# A helical minibinder against an Alistipes lipocalin-like protein

The starting design was a 75-residue helical minibinder that lay with its first helix across the strands of a lipocalin-like domain-containing protein from Alistipes.

Target sequence: MKKLFFASLWVLACLTAACSDEKDEPNGESGSVVGEWVFQKNEYYRNGKMIDSFTAVEDEDKMIAVFREDGTFRYYDFPPEEYYDGTYSYDEASGVLVTDDGIEKQSCRAEITVSEMKWIYDEGNDEMLVEYYTRK

Starting binder: SAKRSRILHLIFRLQRYFRGYPALFKRMRDLVVEGAPADDLIAAVREFGELVADSPHARPGRRLAERRIAAARAP

Helix 1 set His9 and Phe12 against the target's Phe39, Tyr44, Phe54 and Leu129, while its arginines reached nearby acidic side chains. Helix 2 ran past the target's Arg46 and Glu127, and helix 4 and the preceding loop covered the target's Phe78, Tyr84 and Ile103.

All structures and binding effects here were computed, and none was measured. Each design was made from the best so far, called the reference, and compared with it. Substituted residues are always the binder's, and the partners they touch are the target's.

## The edges of the interface

The first design combined Y17I and K26R. Tyr17 had rested on the target's Asp77 and Tyr84, and Lys26 had touched Asn125 and paired with Glu127, close to the like-charged Arg46. The predicted hold on the target was firmer, and this became the reference. In a shifted pose, Ile17 kept the tyrosine's partners, while Arg26 kept the salt bridge and hydrogen-bonded to the Asn125 backbone. The guanidinium's extra donors may have helped, though neither substitution was tested alone.

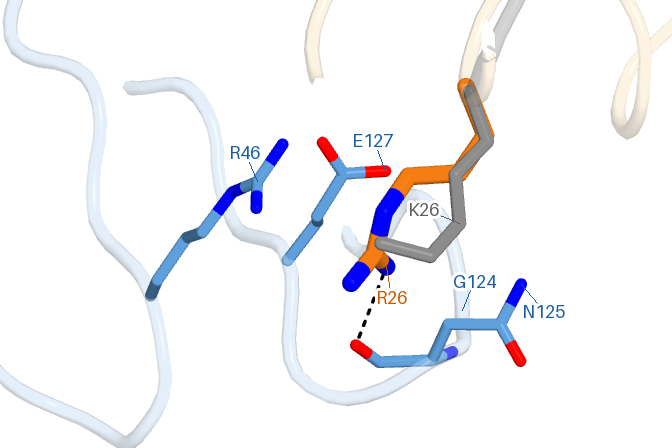
K26R beside the target's Arg46, Asn125 and Glu127, with the old side chain gray, the new one orange and target residues blue. In every panel, a dashed line is a polar contact in that particular model; the text goes by what most predictions agree on, which may be fewer bonds.

R19N, V33D and R59M came next. Arg19 had paired with the target's Glu123, Val33 had touched Ile51, and Arg59 had met Glu82 and the Tyr83 backbone. Predicted association was strongly disfavored relative to the reference. Asn19 found the Lys105 backbone and Asp33 paired with Arg46, but Met59 had no lasting partner. Removing positive charge while adding negative probably suited this acidic surface poorly.

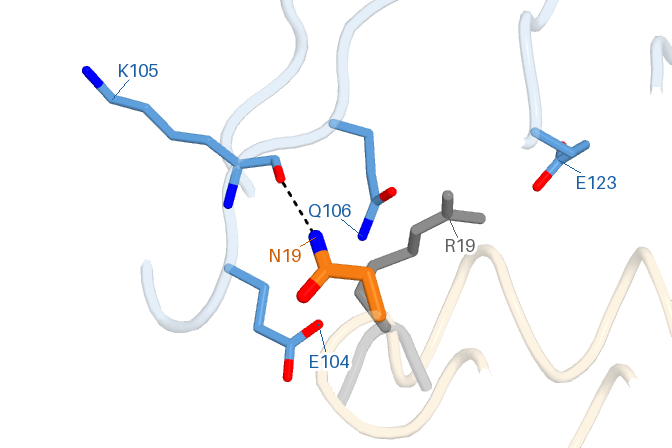
R19N with the target's Glu104, Lys105, Gln106 and Glu123.

L8A, R26K and A65G shortened side chains that had met the target's Tyr44 and Asp52, Asn125 and Glu127, and Phe78, respectively. Together they seemed to diminish predicted affinity greatly. The binder could not be placed reliably, so lost packing and a helix loosened by glycine were only possible explanations.

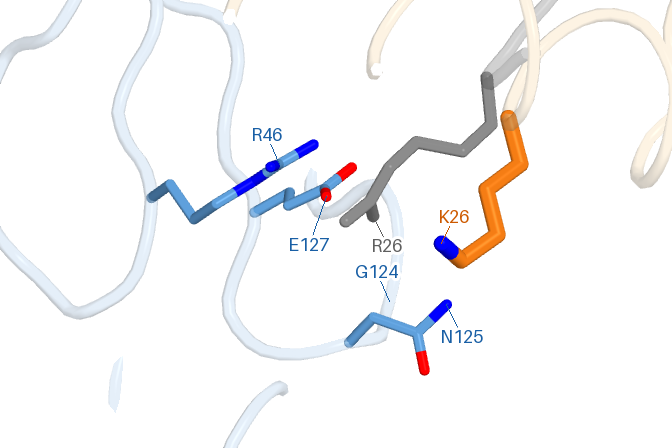
R26K with the target's Arg46, Asn125 and Glu127.

## Helix 1 and the aromatic surface

In the R4I, H9Y and R62Y design, Arg4 had had no regular partner, His9 had lain against the target's Phe39 and Phe54 and hydrogen-bonded to Asn42, and Arg62 had met Asp77 and Phe78. The variant did essentially nothing to predicted binding, and the reference stayed. Tyr9 extended the packing to Asp61 and Met63 and bonded to the Asp61 backbone, while Ile4 and Tyr62 stayed free. A gain at position 9 may have offset a loss at 62.

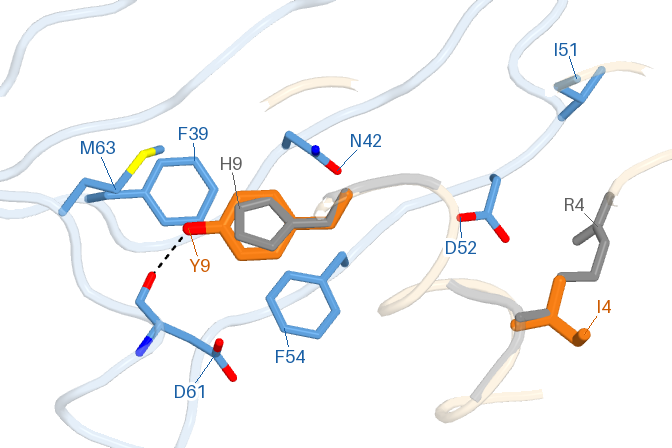
H9Y and R4I with the target's Phe39, Asn42, Ile51, Phe54, Asp61 and Met63.

F12Y and R13H altered the middle of helix 1. Phe12 had sat against the target's Tyr44, Glu123 and Leu129, and Arg13 had paired with Asp61 and bonded to the Glu60 and Asp77 backbones. The modelled hold was far looser than the reference's, with no trustworthy pose. Histidine probably lacked arginine's reach and charge, and the tyrosine hydroxyl may have fitted poorly.

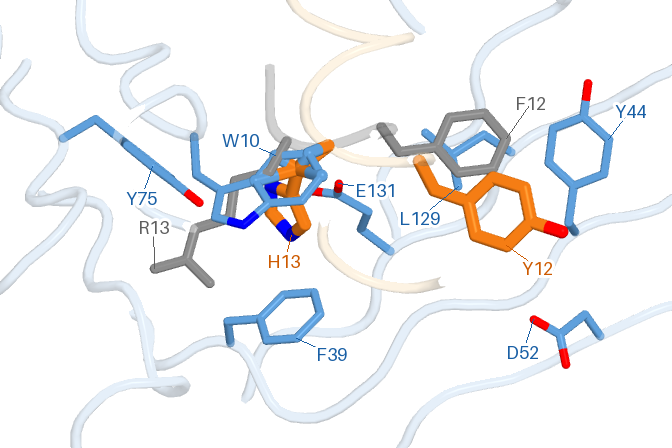
R13H and F12Y with target residues including Phe39, Tyr44, Tyr75 and Leu129.

L8Y, R19S and P56V replaced the leucine against the target's Tyr44 and Asp52, the arginine paired with Glu123, and the proline on Ile103. Computed association was strongly disfavored. Tyr8 added hydrogen bonds to Asn42 and the Phe54 backbone, but the pose moved, Ser19 only grazed Glu104, and Val56 lost contact. Local gains around the larger ring apparently did not repay the losses elsewhere.

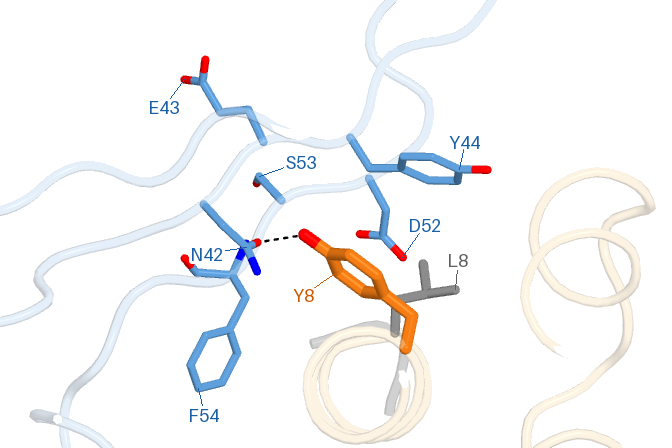
L8Y with the target's Asn42, Tyr44, Asp52 and Phe54.

S5F, F12Y and R13E changed Ser5, which had bonded to the target's Asp52 and Ser53, along with Phe12 on Tyr44 and Leu129 and Arg13 at Asp61. Predicted affinity seemed to fall sharply, and no dependable pose emerged. A glutamate facing Asp61 and Asp77 would be repelled, though the other substitutions could also have contributed.

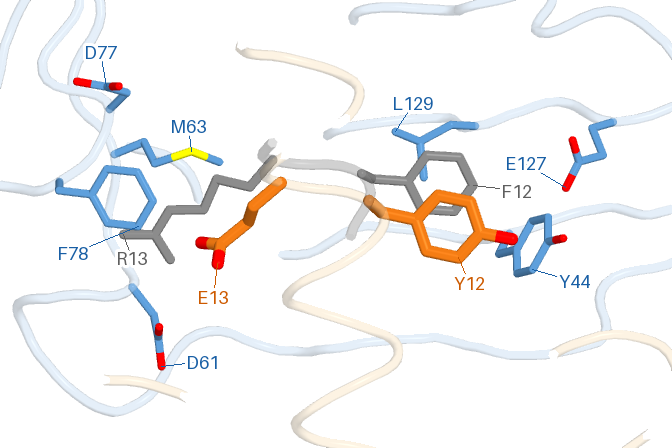
R13E and F12Y laid onto the earlier design's pose, near the target's Tyr44, Asp61, Asp77 and Leu129.

## The flanks on helices 2 and 4

D30L and G61R replaced an aspartate paired with the target's Arg46 and a glycine that had skimmed Phe78 and Glu82. The variant reduced predicted binding relative to the reference. Arg61 formed salt bridges with Asp77 and Glu82 and took over the Tyr83 backbone bond from the binder's Arg59, while Leu30 hardly reached Arg46. Losing the partner for Arg46 may have outweighed the new pairs.

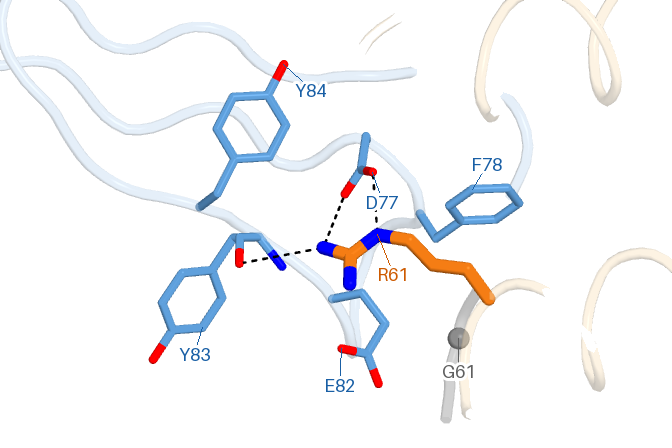
G61R with the target's Asp77, Phe78, Glu82 and Tyr83, the old binder laid onto the new pose.

R26Y and R62V removed arginines that had paired with the target's Glu127 and Asp77, respectively. The predicted hold was much looser. Tyr26 leaned on Glu127 and bonded to the Glu123 backbone, and Val62 made no lasting contact. Since Arg62 had been replaced earlier without net cost, the lost charge at position 26 was the likelier cause.

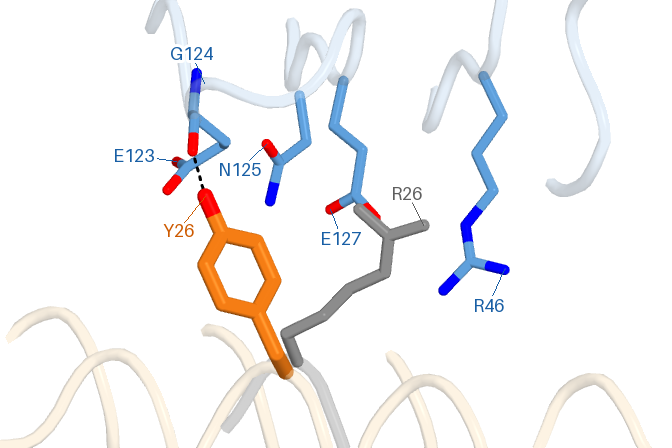
R26Y with the target's Arg46, Glu123, Asn125 and Glu127.

F12Y, A23D and D30R changed the ring on the target's Tyr44 and Leu129, an alanine outside the interface, and the partner of Arg46. Modelled association was heavily disfavored, and the binder's placement was uncertain. Arg30 would have faced a like charge. Every design carrying Tyr12 had fared this way, although always alongside other substitutions.

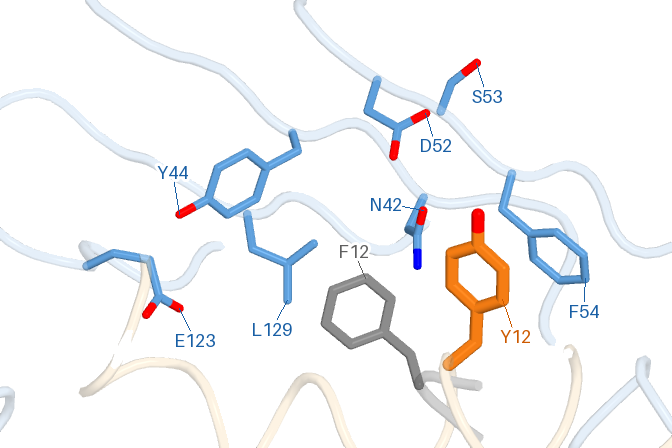
F12Y with the target's Asn42, Tyr44, Glu123 and Leu129.

R26Q, P56A and R62D altered residues that had met the target's Glu127, Ile103 and Asp77, respectively. They seemed to diminish predicted affinity. Gln26 kept a hydrogen bond to Glu127, while Ala56 and Asp62 lost contact. A neutral amide was probably an incomplete replacement for the salt bridge, and the other losses may have added to the cost.

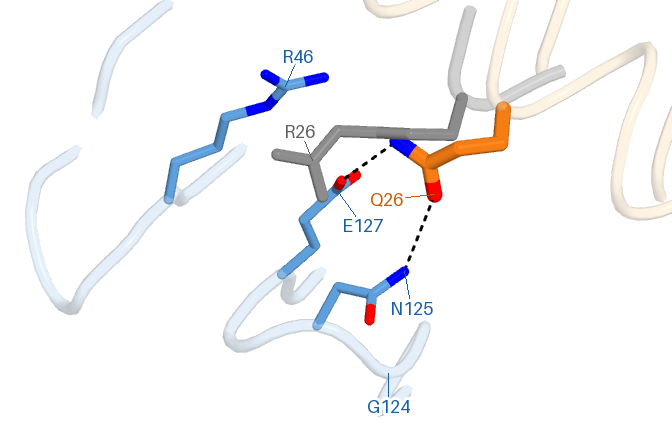
R26Q with the target's Arg46, Asn125 and Glu127.

## The middle of helix 1

F12I and R68K replaced the ring against the target's Tyr44, Glu123 and Leu129 and an arginine paired with Glu60. The variant greatly reduced predicted binding. Ile12 still touched Tyr44 and Leu129, but Lys68 had no steady partner, and the binder's Arg16 traded its bond to Tyr121 for one to Tyr133. A branched side chain probably filled this site less well than a flat ring.

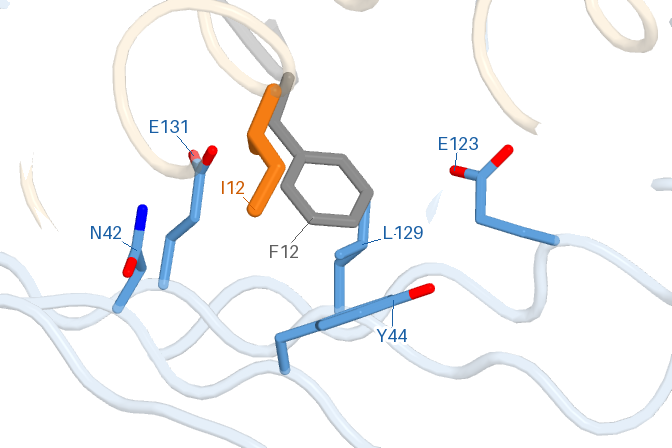
F12I with the target's Tyr44, Glu123 and Leu129.

L8V, H9F and R29K followed. Leu8 had touched the target's Tyr44 and Asp52, His9 had met Phe39, Asn42 and Phe54, and Arg29 had lain on Tyr44 and paired with Glu127. The predicted hold was firmer, and this design became the reference. Phe9 gave up the Asn42 bond but spread across Phe39, Phe54, Asp61 and Met63. Val8 only brushed Asp52, and Lys29 kept the arginine's partners. A nonpolar ring in a largely hydrophobic site was the most plausible gain, though it was not isolated.

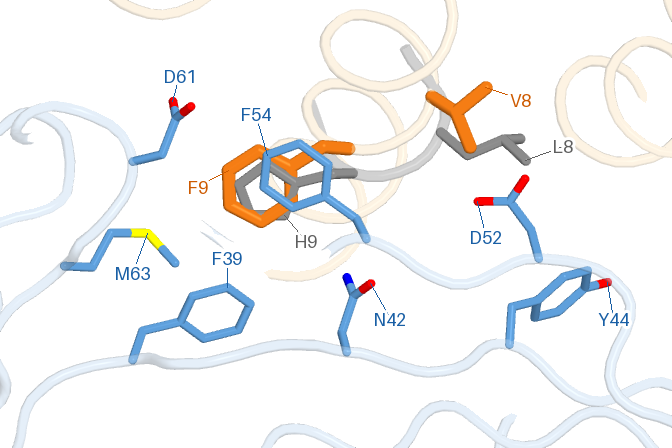
H9F and L8V with the target's Phe39, Tyr44, Asp52, Phe54 and Met63.

R16M, D30E and P56Y changed Arg16, which had bonded to the target's Gln106 and Tyr121 and paired with Glu131, as well as Asp30 at Arg46 and Pro56 on Ile103. Predicted association was strongly disfavored relative to the new reference, and no reliable pose was found. Methionine could not reproduce the arginine's polar network, which may explain much of the drop.

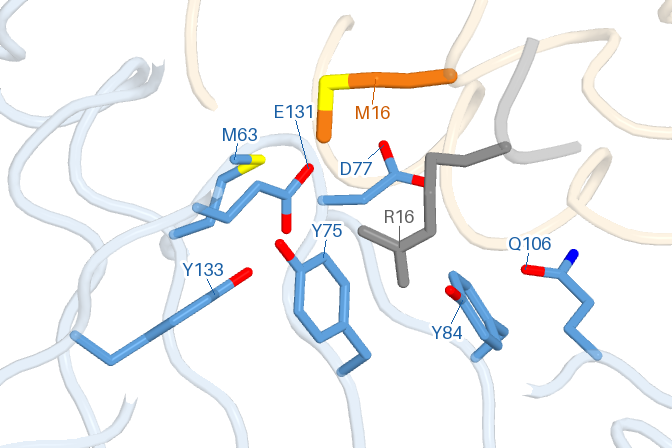
R16M laid onto the earlier design's pose, near the target's Tyr75, Gln106 and Glu131.

## Around the target's Arg46 and Glu127

Q15E, R26W and D30K replaced the partners of the target's Glu123, Glu127 and Arg46, respectively. They seemed to lower predicted affinity. Glu15 sat near the like charges of Glu123 and Glu127, Trp26 covered Arg46, Asn125 and Glu127 without a salt bridge, and Lys30 lost contact. The added packing apparently could not offset the poorer charge match.

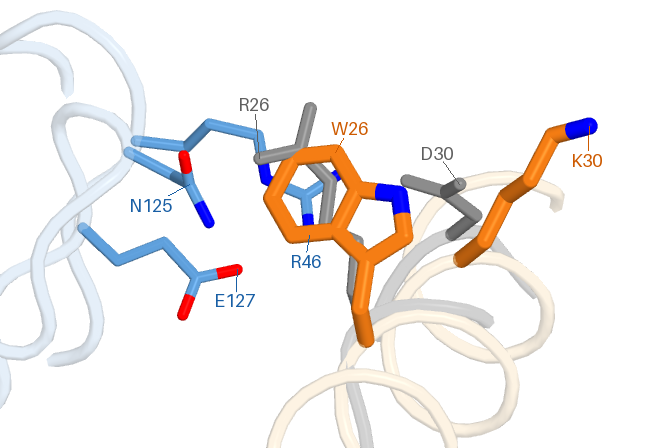
R26W and D30K with the target's Arg46, Asn125 and Glu127.

V33L and A38V enlarged a valine on the target's Ile51 and an alanine away from the interface. The variant reduced computed binding. Leu33 reached Tyr44 and Arg46 as well as Ile51, Val38 stayed clear, and the binder's Arg19 lost its pairing with Glu123. These contacts did not clearly explain the decline.

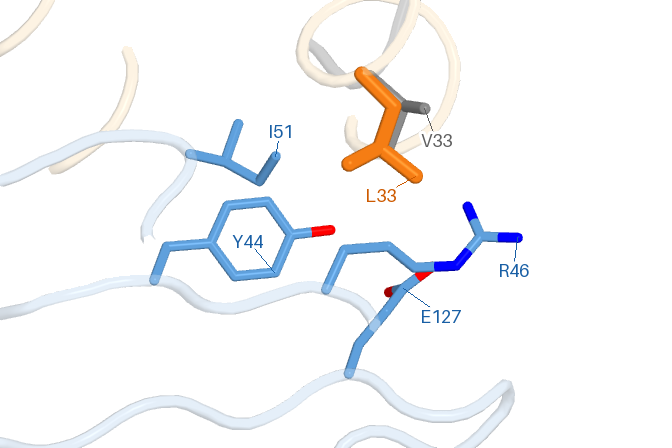
V33L with the target's Tyr44, Arg46 and Ile51, the old binder laid onto the new pose.

In the R6P, I17M and R26M design, Arg6 had paired with the target's Glu60 and Asp61, Ile17 had grazed Asp77 and Glu104, and Arg26 had paired with Glu127. The predicted hold was far looser, with no credible pose. Proline probably disturbed helix 1, and both arginine replacements removed charge that complemented the target.

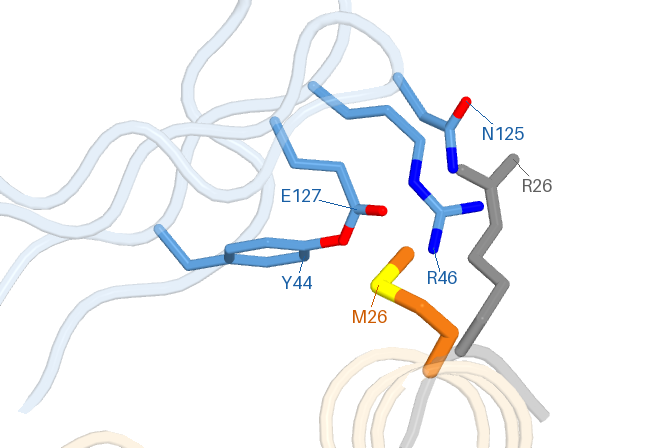
R26M laid onto the earlier design's pose, near the target's Arg46, Asn125 and Glu127.

## Helix 1 from Phe54 to Tyr84 of the target

F9H, Q15N and R26Q changed the ring spanning the target's Phe39, Phe54, Asp61 and Met63, and the partners of Glu123 and Glu127. Modelled association was strongly disfavored. His9 touched only Phe54, Asn15 kept the bond to Glu123, and Gln26 hydrogen-bonded to Asn125 and Glu127. The shrunken packing and missing salt bridge were both plausible causes.

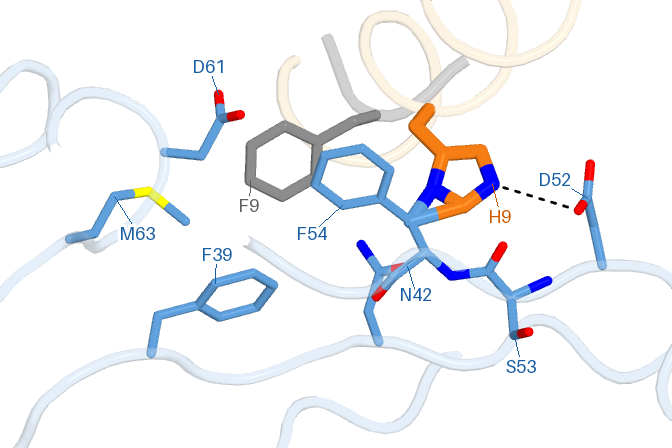
F9H with the target's Phe39, Phe54, Asp61 and Met63.

I17Y, L24R and R68I came next. Ile17 had scarcely reached the target's Asp77 and Glu104, Leu24 had had no partner, and Arg68 had met Glu60, Asp61, Asp77 and Phe78. The set seemed to enhance predicted affinity and became the reference. Tyr17 hydrogen-bonded to Asp77 and lay against Tyr84, while Arg24 and Ile68 stayed off the target. The restored tyrosine may have helped, but its removal had also accompanied a gain, so its value remained uncertain.

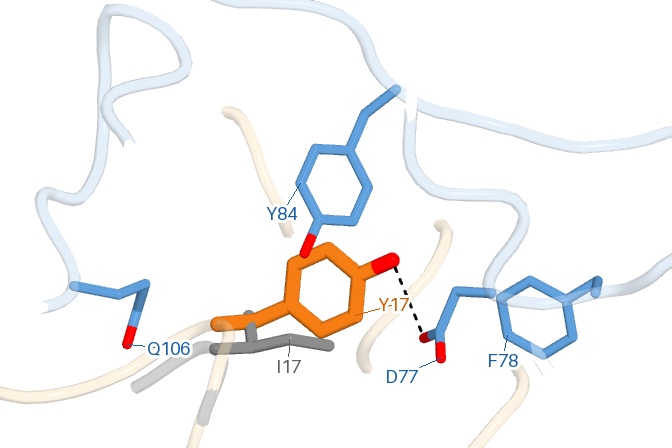
I17Y with the target's Asp77, Phe78, Tyr84 and Gln106.

## What the target wants from a binder

That design was the best overall, with a confidently modelled interface and far better predicted binding than the start. It carried L8V, H9F, L24R, K26R, R29K and R68I, with position 17 back at tyrosine.

Final binder: SAKRSRIVFLIFRLQRYFRGYPARFRRMKDLVVEGAPADDLIAAVREFGELVADSPHARPGRRLAERIIAAARAP

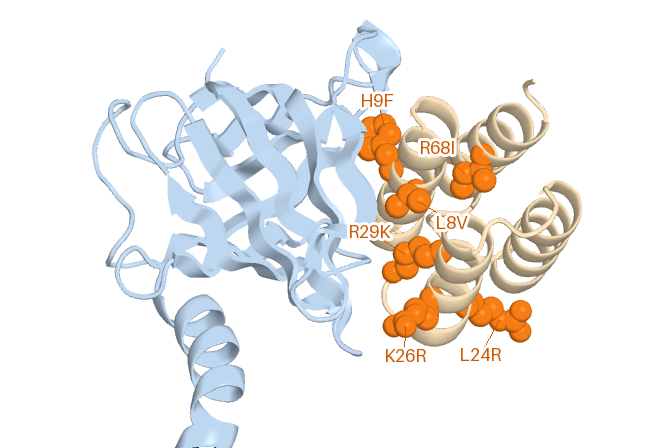
The final complex, with the target pale blue, the binder pale orange and side chains that differ from the start as orange spheres.

Substitutions always came in groups, so preferences at single positions are inferences. The predictions favored an intact helix 1 with phenylalanine at position 9, against the target's Phe39, Phe54 and Met63, and at position 12, against its Tyr44 and Leu129. Around these rings they favored arginines at 6, 13, 16 and 19, reaching the target's Glu60, Asp61, Asp77, Glu131 and Glu123.

On helix 2, they favored Arg26 and a basic residue at 29 for the target's Glu127, Asp30 for its Arg46, and a compact valine at 33. Pro56 on the target's Ile103 was retained throughout the improving designs, while positions 8 and 17 each accepted more than one hydrophobic side chain.

The predictions disfavored designs with tyrosine or isoleucine at 12, proline in helix 1, acids facing the target's acidic patches, or lost charge pairs at 26 and 30. Larger side chains that added contacts often came with weaker predicted binding when an existing salt bridge was lost.